# Mutational analysis of a minibinder against a Rhizophagus glutathione transferase

This site on a glutathione transferase from Rhizophagus presents a broad, mostly helical surface on which aliphatic and aromatic side chains are interspersed with charged and polar groups. A binder must cover the nonpolar surface while leaving those groups either a partner or access to water.

Target sequence: MAITVFGRSVSAFNLILFYVLKELGLSYEFVQTTPEEVNSPDYLATKHPFGRTPSLNDDGFQIYETRAIARYLINKYQGTKSSTVLIPSDVQKAALVEQFISVETSYYTQPLNKMLTQLILVKKQGNEPDLKIVNETREEIEKNLDV

Starting sequence of the 77-residue minibinder: SMEEFFEFVDEQFEEVAEEEDEETSEILTDLFKKKMKKAKRLLKKAKDDDDDDDDGSPIAHLFIIFLLVPALQFVFF

Modelled complex:
């Protein structure tokens, strides 16, 4: 069995995959990538067309997008190398997992990305963050976490 | 274990906060603590419900990972 994860070391989204692989009892190889490599024609053509990480190869099958990779690994390997169940077989309970992942993407991560872009990226570019955006996204995230 | 996972995520977040100025660090820390608090409540609820439900605990673990880990996406920014 030959699972390879391509990514930047200690990248947040790699941690999701490492956890899933660990819980499923799967061994894997980690190949650290550079910013130049992820923008290279070879990487864009064969691993991730948007030039991002992580991406994963499972014995010739190449896939990208962390949440899709997690679902793939769970659907294929859950119950084969470990007894851990990450997505239940019951259709309604599995649908609630998909519901939560959608909620997390739309209501937690999306406003977080807007806030972090201002608080971190804009500042590192030498510009002033837009505090209206910071305050609005902060309030949005806090409200959504209470739901 | 989920306890070891919480400790690891805390450690990684502290690295992000240490790289930022005081005001940014305070905002990020406050938000992260709120996410961590929700994650711990989800875990506690899942453990209470698992006495009668075979599927409860793995769902909670998956929710907690997806809740907490995206907050670290700018580590090493």

All structures and binding outcomes here were computed, not measured. Each mutant was built from and compared with the reference, the best design up to that point. Mutations always refer to the binder.

In the starting model, binder helix 1 touched target L15, helix 2 ran along target M115, L119 and R138 to L145, and helix 3 stretched from target P88 past I16 and F13 to V10.

## 1. L28Y/L31A/K38M

L28Y/L31A/K38M was predicted to destabilize the complex severely. In helix 2, L31 had rested against target M115 and I141, K38 had hydrogen-bonded to the backbone of target L145, and L28 had grazed target M115, L116, L119 and I120. The mutant could not be placed reliably. Added bulk at 28, a cavity at 31 or the missing amine at 38 could each have contributed.

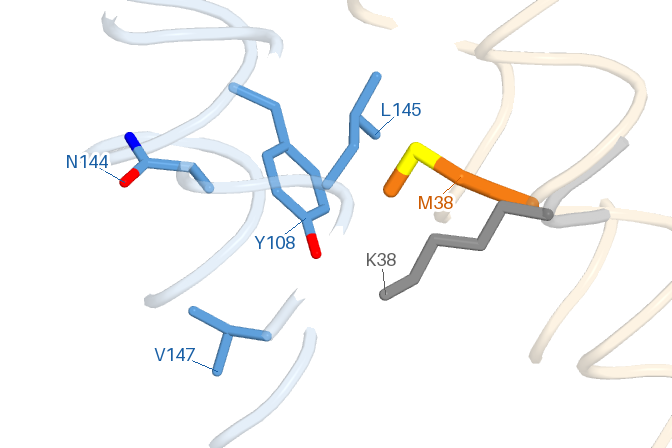
K38M near target Y108 and L145, with the mutant overlaid on the earlier pose (old side chain gray, new orange, target residues blue). The close-ups each come from a single predicted structure, whose polar contacts are dashed; only those that persist from model to model count as bonds in the text.

## 2. E20S/D21L/F66L

E20S/D21L/F66L gave a large predicted loss. Loop residue E20 had been marginal to the interface, but D21 had formed a salt bridge with target K123, and F66 in helix 3 had contacted target I16, R67 and I101. No dependable pose emerged. Leucine can neither pair with lysine nor cover as much surface as phenylalanine, so either replacement was a plausible cause.

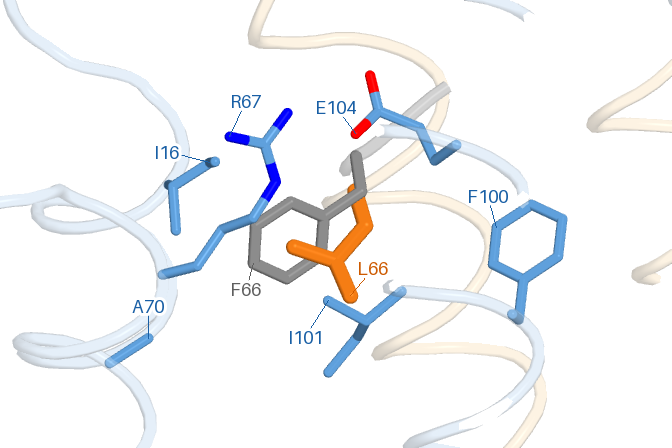
F66L with target I16, R67 and I101.

## 3. P58F/P70S

P58F/P70S ranked level with the reference and was not kept. In helix 3, F58 turned a glancing contact with target V85 into a firm one, whereas S70 gave up the proline's packing against target F13 and T109. The two effects may have cancelled, or both may have been small.

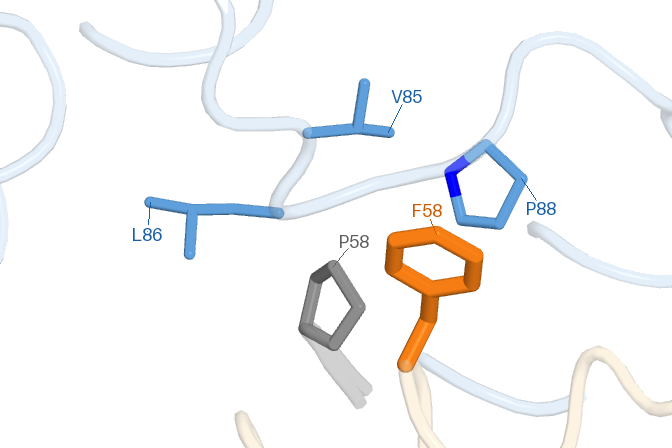
P58F beside target V85, L86 and P88.

## 4. L28D

L28D alone ranked far lower. Leucine had only brushed target M115, L116, L119 and I120, yet the mutant had no reliable binding mode. A carboxylate in such nonpolar surroundings would probably shed water without finding a partner, and aspartate may also have weakened helix 2. Sparse contacts did not make this position free to change.

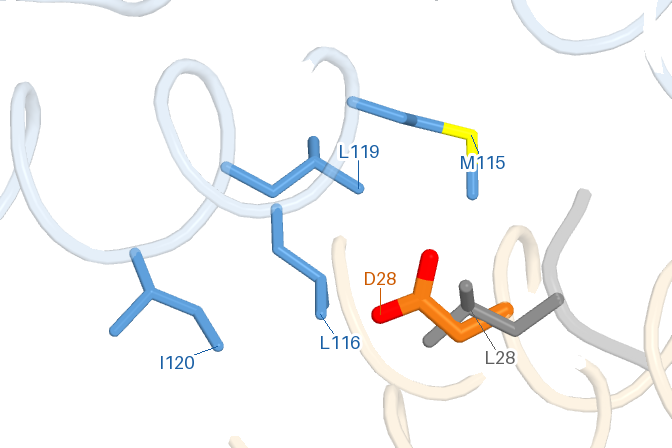
L28D among target M115, L116, L119 and I120.

## 5. D21Q/D30S/L72R

D21Q/D30S/L72R produced a clear predicted loss. The aspartates had paired with target K123 and R138, respectively, and L72 in helix 3 had lain loosely near target A12 and L15. The mutant's placement was uncertain. Removing the salt bridges and putting a charge beside nonpolar residues were both possible explanations.

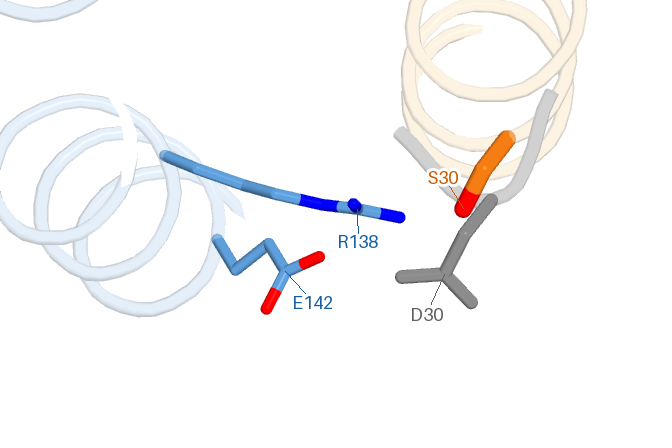
D30S with target R138 and E142.

## 6. Q12F/L31I/I65R/F74A

Q12F/L31I/I65R/F74A left the ranking essentially unchanged and was set aside. I31 preserved the contacts with target M115 and I141, as suits a leucine isomer, and F12 in helix 1 remained peripheral. In helix 3, R65 kept target Y19 but lost I16, while A74 relinquished target L116 and I120. The contacts did not explain why these losses were tolerated.

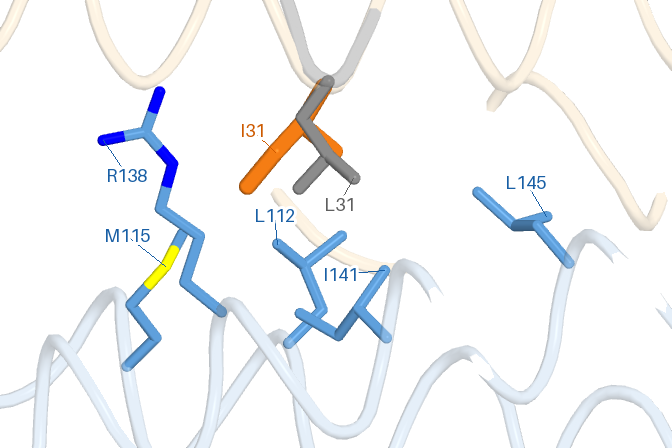
L31I with target M115 and I141.

## 7. P58A/F63Y/P70A

For P58A/F63Y/P70A, the prediction was neutral, and the reference stood. A58 settled against target V85 and L86, Y63 retained target F100 but not V97, and A70 made only light contacts where proline had met target F13 and T109. Helix 3 apparently did not depend on either proline.

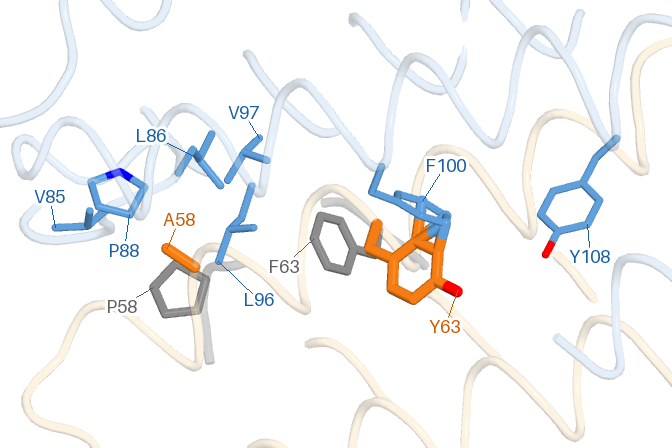
P58A and F63Y near target V85, L86, V97 and F100.

## 8. F76D

F76D was predicted to stabilize the complex and became the reference. Near the end of helix 3, phenylalanine had leaned on target V10; aspartate instead hydrogen-bonded to target S11, while binder V75 took over the V10 contact. A short hydrogen-bond acceptor seemed to suit this target loop better than an aromatic ring.

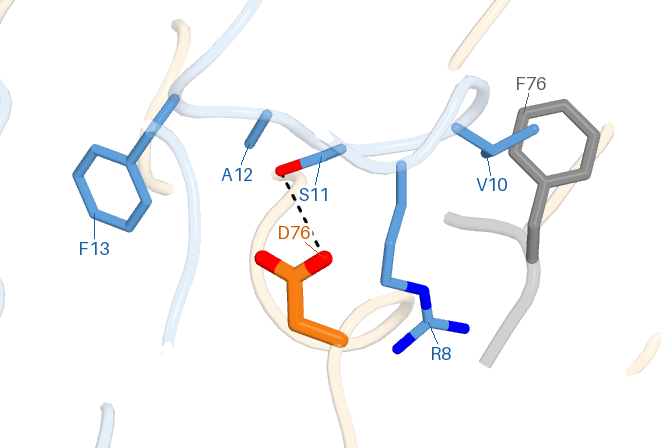
F76D at target V10, S11 and A12, with the old binder overlaid on the new pose.

## 9. F8W/D30G/D76E/F77E

F8W/D30G/D76E/F77E ranked lower. W8 still met target L15, but G30 lost the salt bridge to target R138, and the longer E76 no longer bonded to target S11. Terminal E77 left the patch of target N113, L116, T117 and I120 that phenylalanine had covered. The S11 bond probably mattered, given mutant 8, although the losses could not be separated.

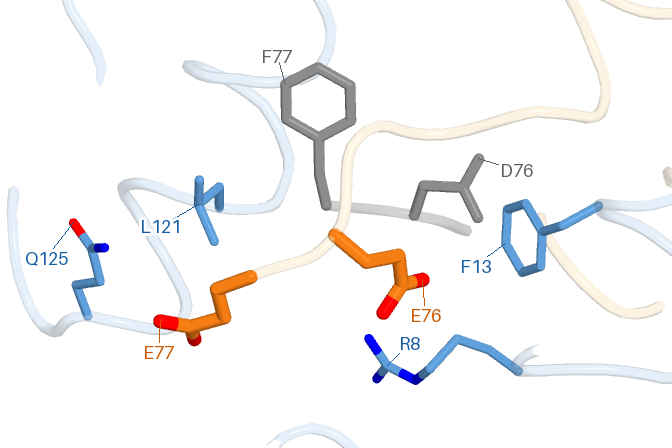
D76E and F77E near target R8 and L121, with the old binder overlaid on the new pose.

## 10. T24V/P70W

A large predicted loss followed T24V/P70W. V24 in helix 2 kept its contact with target L119 but lacked the hydroxyl that had bonded to target K123. W70 left target F13 and I16 and reached Y108, L112, I141 and L145, while binder F66 lost target I16. Despite its new contacts, the bulky indole may have displaced helix 3; the lost hydrogen bond may also have counted.

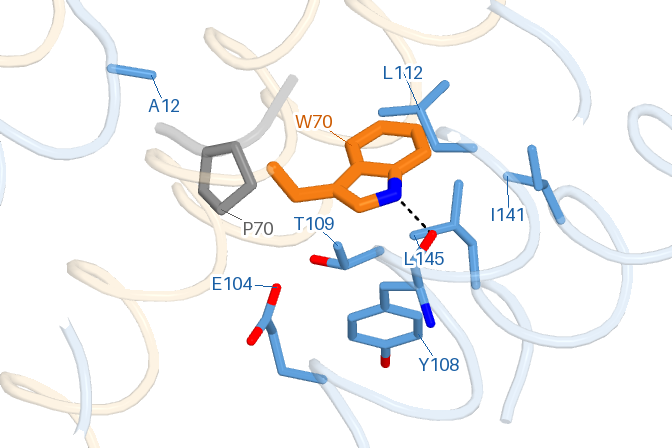
P70W with target Y108, L112, I141 and L145.

## 11. I65L/P70Q

I65L/P70Q brought no appreciable predicted change and was not adopted. L65 met target I16 and Y19 just as isoleucine had. Q70 exchanged packing against target F13 and I16 for hydrogen bonds to target E104 and T109, whose gain may have been offset by the cost of burying a polar amide.

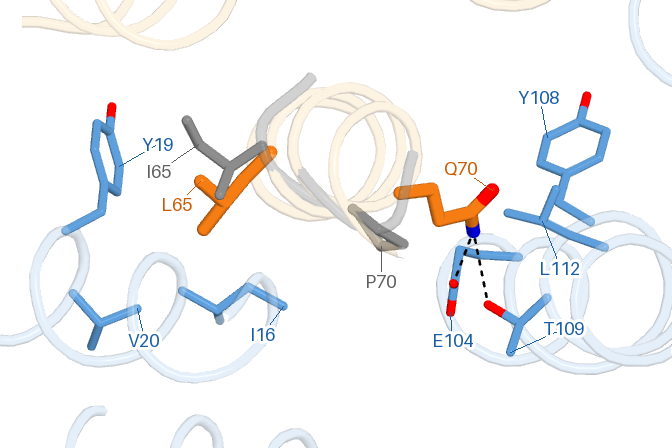
I65L and P70Q with target I16, Y19, E104 and T109.

## 12. Q12R/L62M

Q12R/L62M yielded a predicted gain and was carried forward. Q12 had made no persistent contact, whereas R12 lay against target V10 and hydrogen-bonded to its backbone. In helix 3, M62 extended the leucine's contact with target L86 to I74 and V97. Both longer, flexible side chains reached new partners, so either could have been responsible.

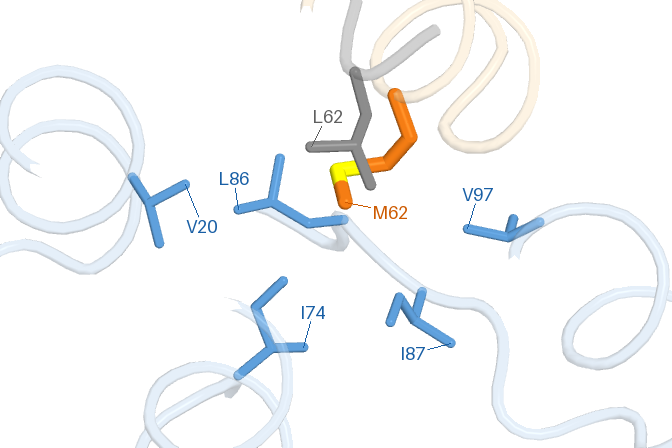
L62M with target I74, L86 and V97.

## 13. S1G/H61K/P70A

S1G/H61K/P70A ranked alongside the reference, which was retained. Residue 1 stayed clear of the target, and position 61 in helix 3 traded a faint contact with target Y19 for faint ones with target E23 and T84. A70 loosened the proline's packing against target F13, I16 and E104, again without evident cost.

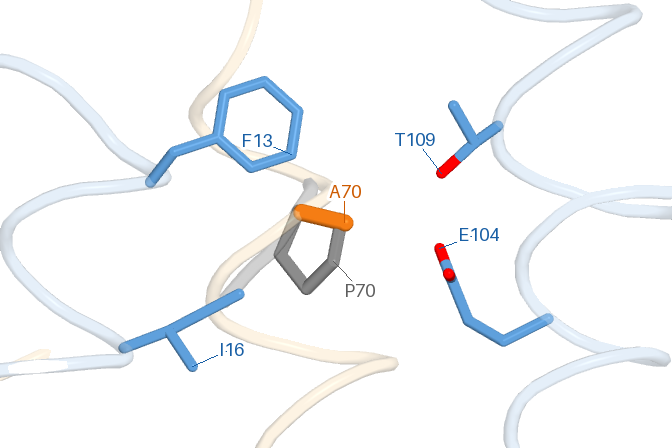
P70A with target F13, I16, E104 and T109.

## 14. K35R/F74H

With K35R/F74H, predicted stability held steady, and neither mutation was kept. R35 in helix 2 rested against target L145 as lysine had, and the ring of H74 preserved the contacts with target L116 and I120. Each replacement resembled its predecessor in charge or shape, consistent with the outcome.

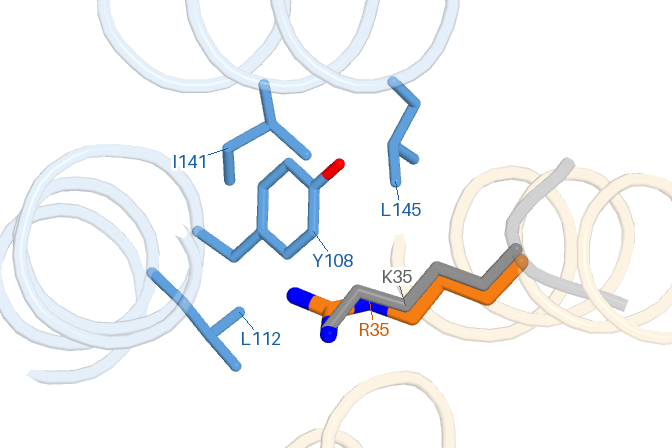
K35R near target Y108, L112, I141 and L145.

## 15. E3Q/P58A/F63Q

E3Q/P58A/F63Q ranked higher and replaced the reference. Residue 3 remained off the interface. A58 added target P88 to its contacts with V85 and L86, Q63 kept target F100 but released L96, and binder D55 gained a salt bridge with target K93. The start of helix 3 may have seated better, but P58A had also appeared in neutral mutant 7 and could not take sole credit.

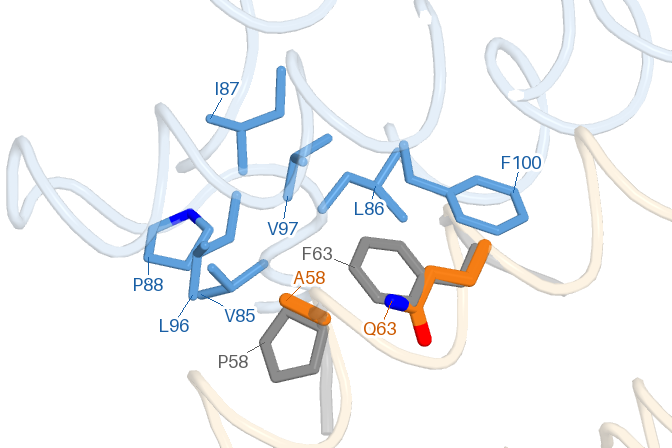
P58A and F63Q with target V85, L86, P88 and F100.

## 16. R12H/E20Q/L28R/D55F

R12H/E20Q/L28R/D55F was predicted to destabilize the complex greatly. R12 had bonded to the backbone of target V10, E20 had contacted target I120, and D55 had paired with target K93. No trustworthy pose was obtained. Charge at position 28, beside target M115 and L116, echoed L28D and was a likely contributor, though the other mutations could have added to the loss.

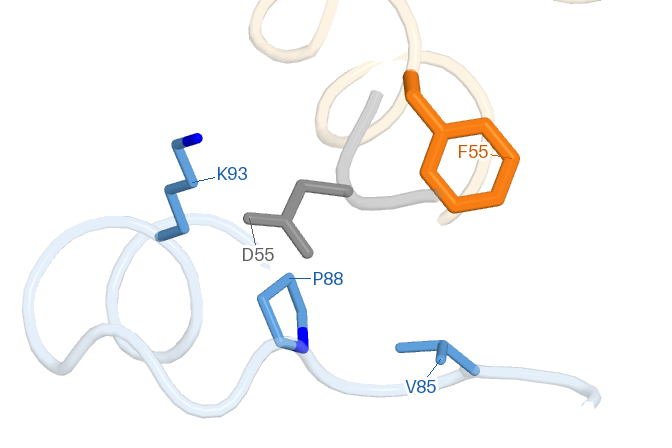
D55F near target P88 and K93, with the mutant overlaid on the earlier pose.

## 17. S1G/K35F/V69A/P70A

S1G/K35F/V69A/P70A gave a predicted gain and became the reference. Where lysine had reached only target L145, F35 engaged a hydrophobic cluster of target Y108, L112, I141 and L145. A69 shifted from target A12 to F13 while keeping I16, A70 retained only target E104, and G1 skimmed target Y19 and E23. Since S1G and P70A had appeared in neutral mutant 13, filling this cluster was an attractive explanation, but it was not tested alone.

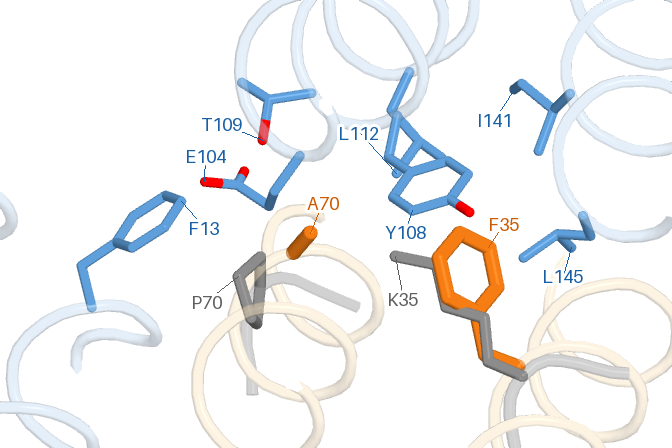
K35F and P70A with target E104, Y108, L112, I141 and L145.

## 18. D48E/V75Q

D48E/V75Q made no real difference to the ranking and was dropped. Position 48 in helix 2 stayed away from the target. In helix 3, Q75 moved from target A12 to V10 and S11, while binder R12 lost target V10, suggesting an even exchange.

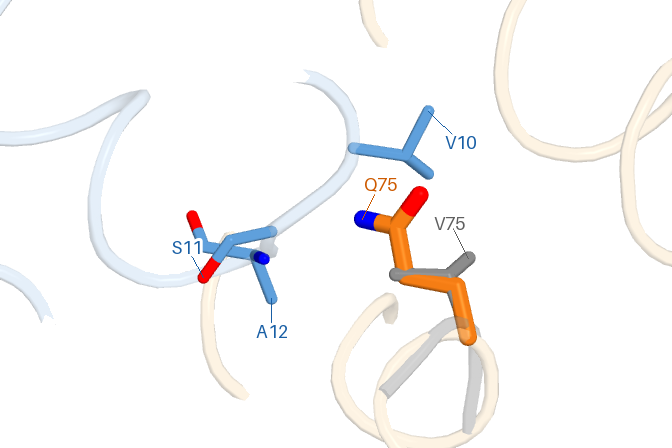
V75Q beside target V10, S11 and A12.

## 19. I65V/V75Q

I65V/V75Q was likewise predicted to be neutral and was not retained. The smaller V65 still reached target I16 and Y19, and Q75 only skirted target V10, S11 and A12. Neither position appeared to be very selective.

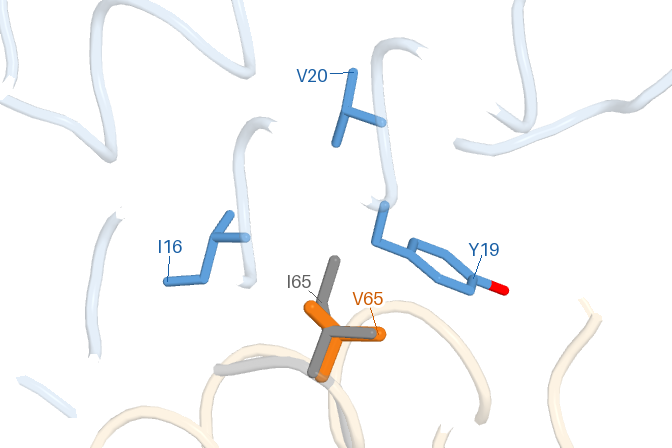
I65V with target I16, Y19 and V20.

## Final design and preferences of the site

Mutant 17 was the best design overall, ranking far higher than the start with a confidently predicted interface. It carried S1G/E3Q/Q12R/K35F/P58A/L62M/F63Q/V69A/P70A/F76D.

Final sequence: GMQEFFEFVDERFEEVAEEEDEETSEILTDLFKKFMKKAKRLLKKAKDDDDDDDDGSAIAHMQIIFLLAAALQFVDF

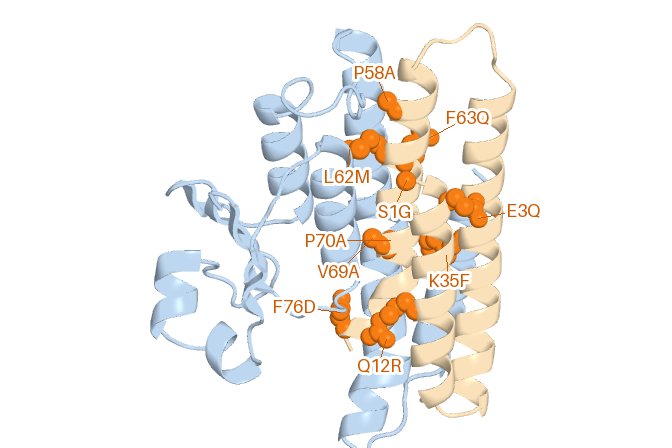
The final complex, with the target pale blue, the binder pale orange and side chains that differ from the start as orange spheres.

The predictions favored a nonpolar face on binder helix 2: leucine at 28, leucine or isoleucine at 31 against target M115 and I141, and phenylalanine at 35 beside target Y108, L112 and L145. On helix 3, the best model placed M62 against target I74, L86 and V97, F66 against target I16 and I101, and terminal F77 against target L116 and I120, with alanines at 58, 69 and 70. Binder positions 65, 74 and 75 tolerated varied side chains.

Around this core, the predictions favored matched polar groups, most clearly binder D76 bonding to target S11. Binder D21 and T24 served target K123, while binder D30, K34 and D55 paired with target R138, E142 and K93, respectively. Most of these preferences were inferred from combined mutations.

The predictions argued most directly against aspartate at binder position 28, where tyrosine and arginine also accompanied large losses. With less certainty, they disfavored tryptophan at 70, shrinking L31 or F66, acidic replacement of F77, lengthening D76, and removing the binder's partners for target K123 and R138.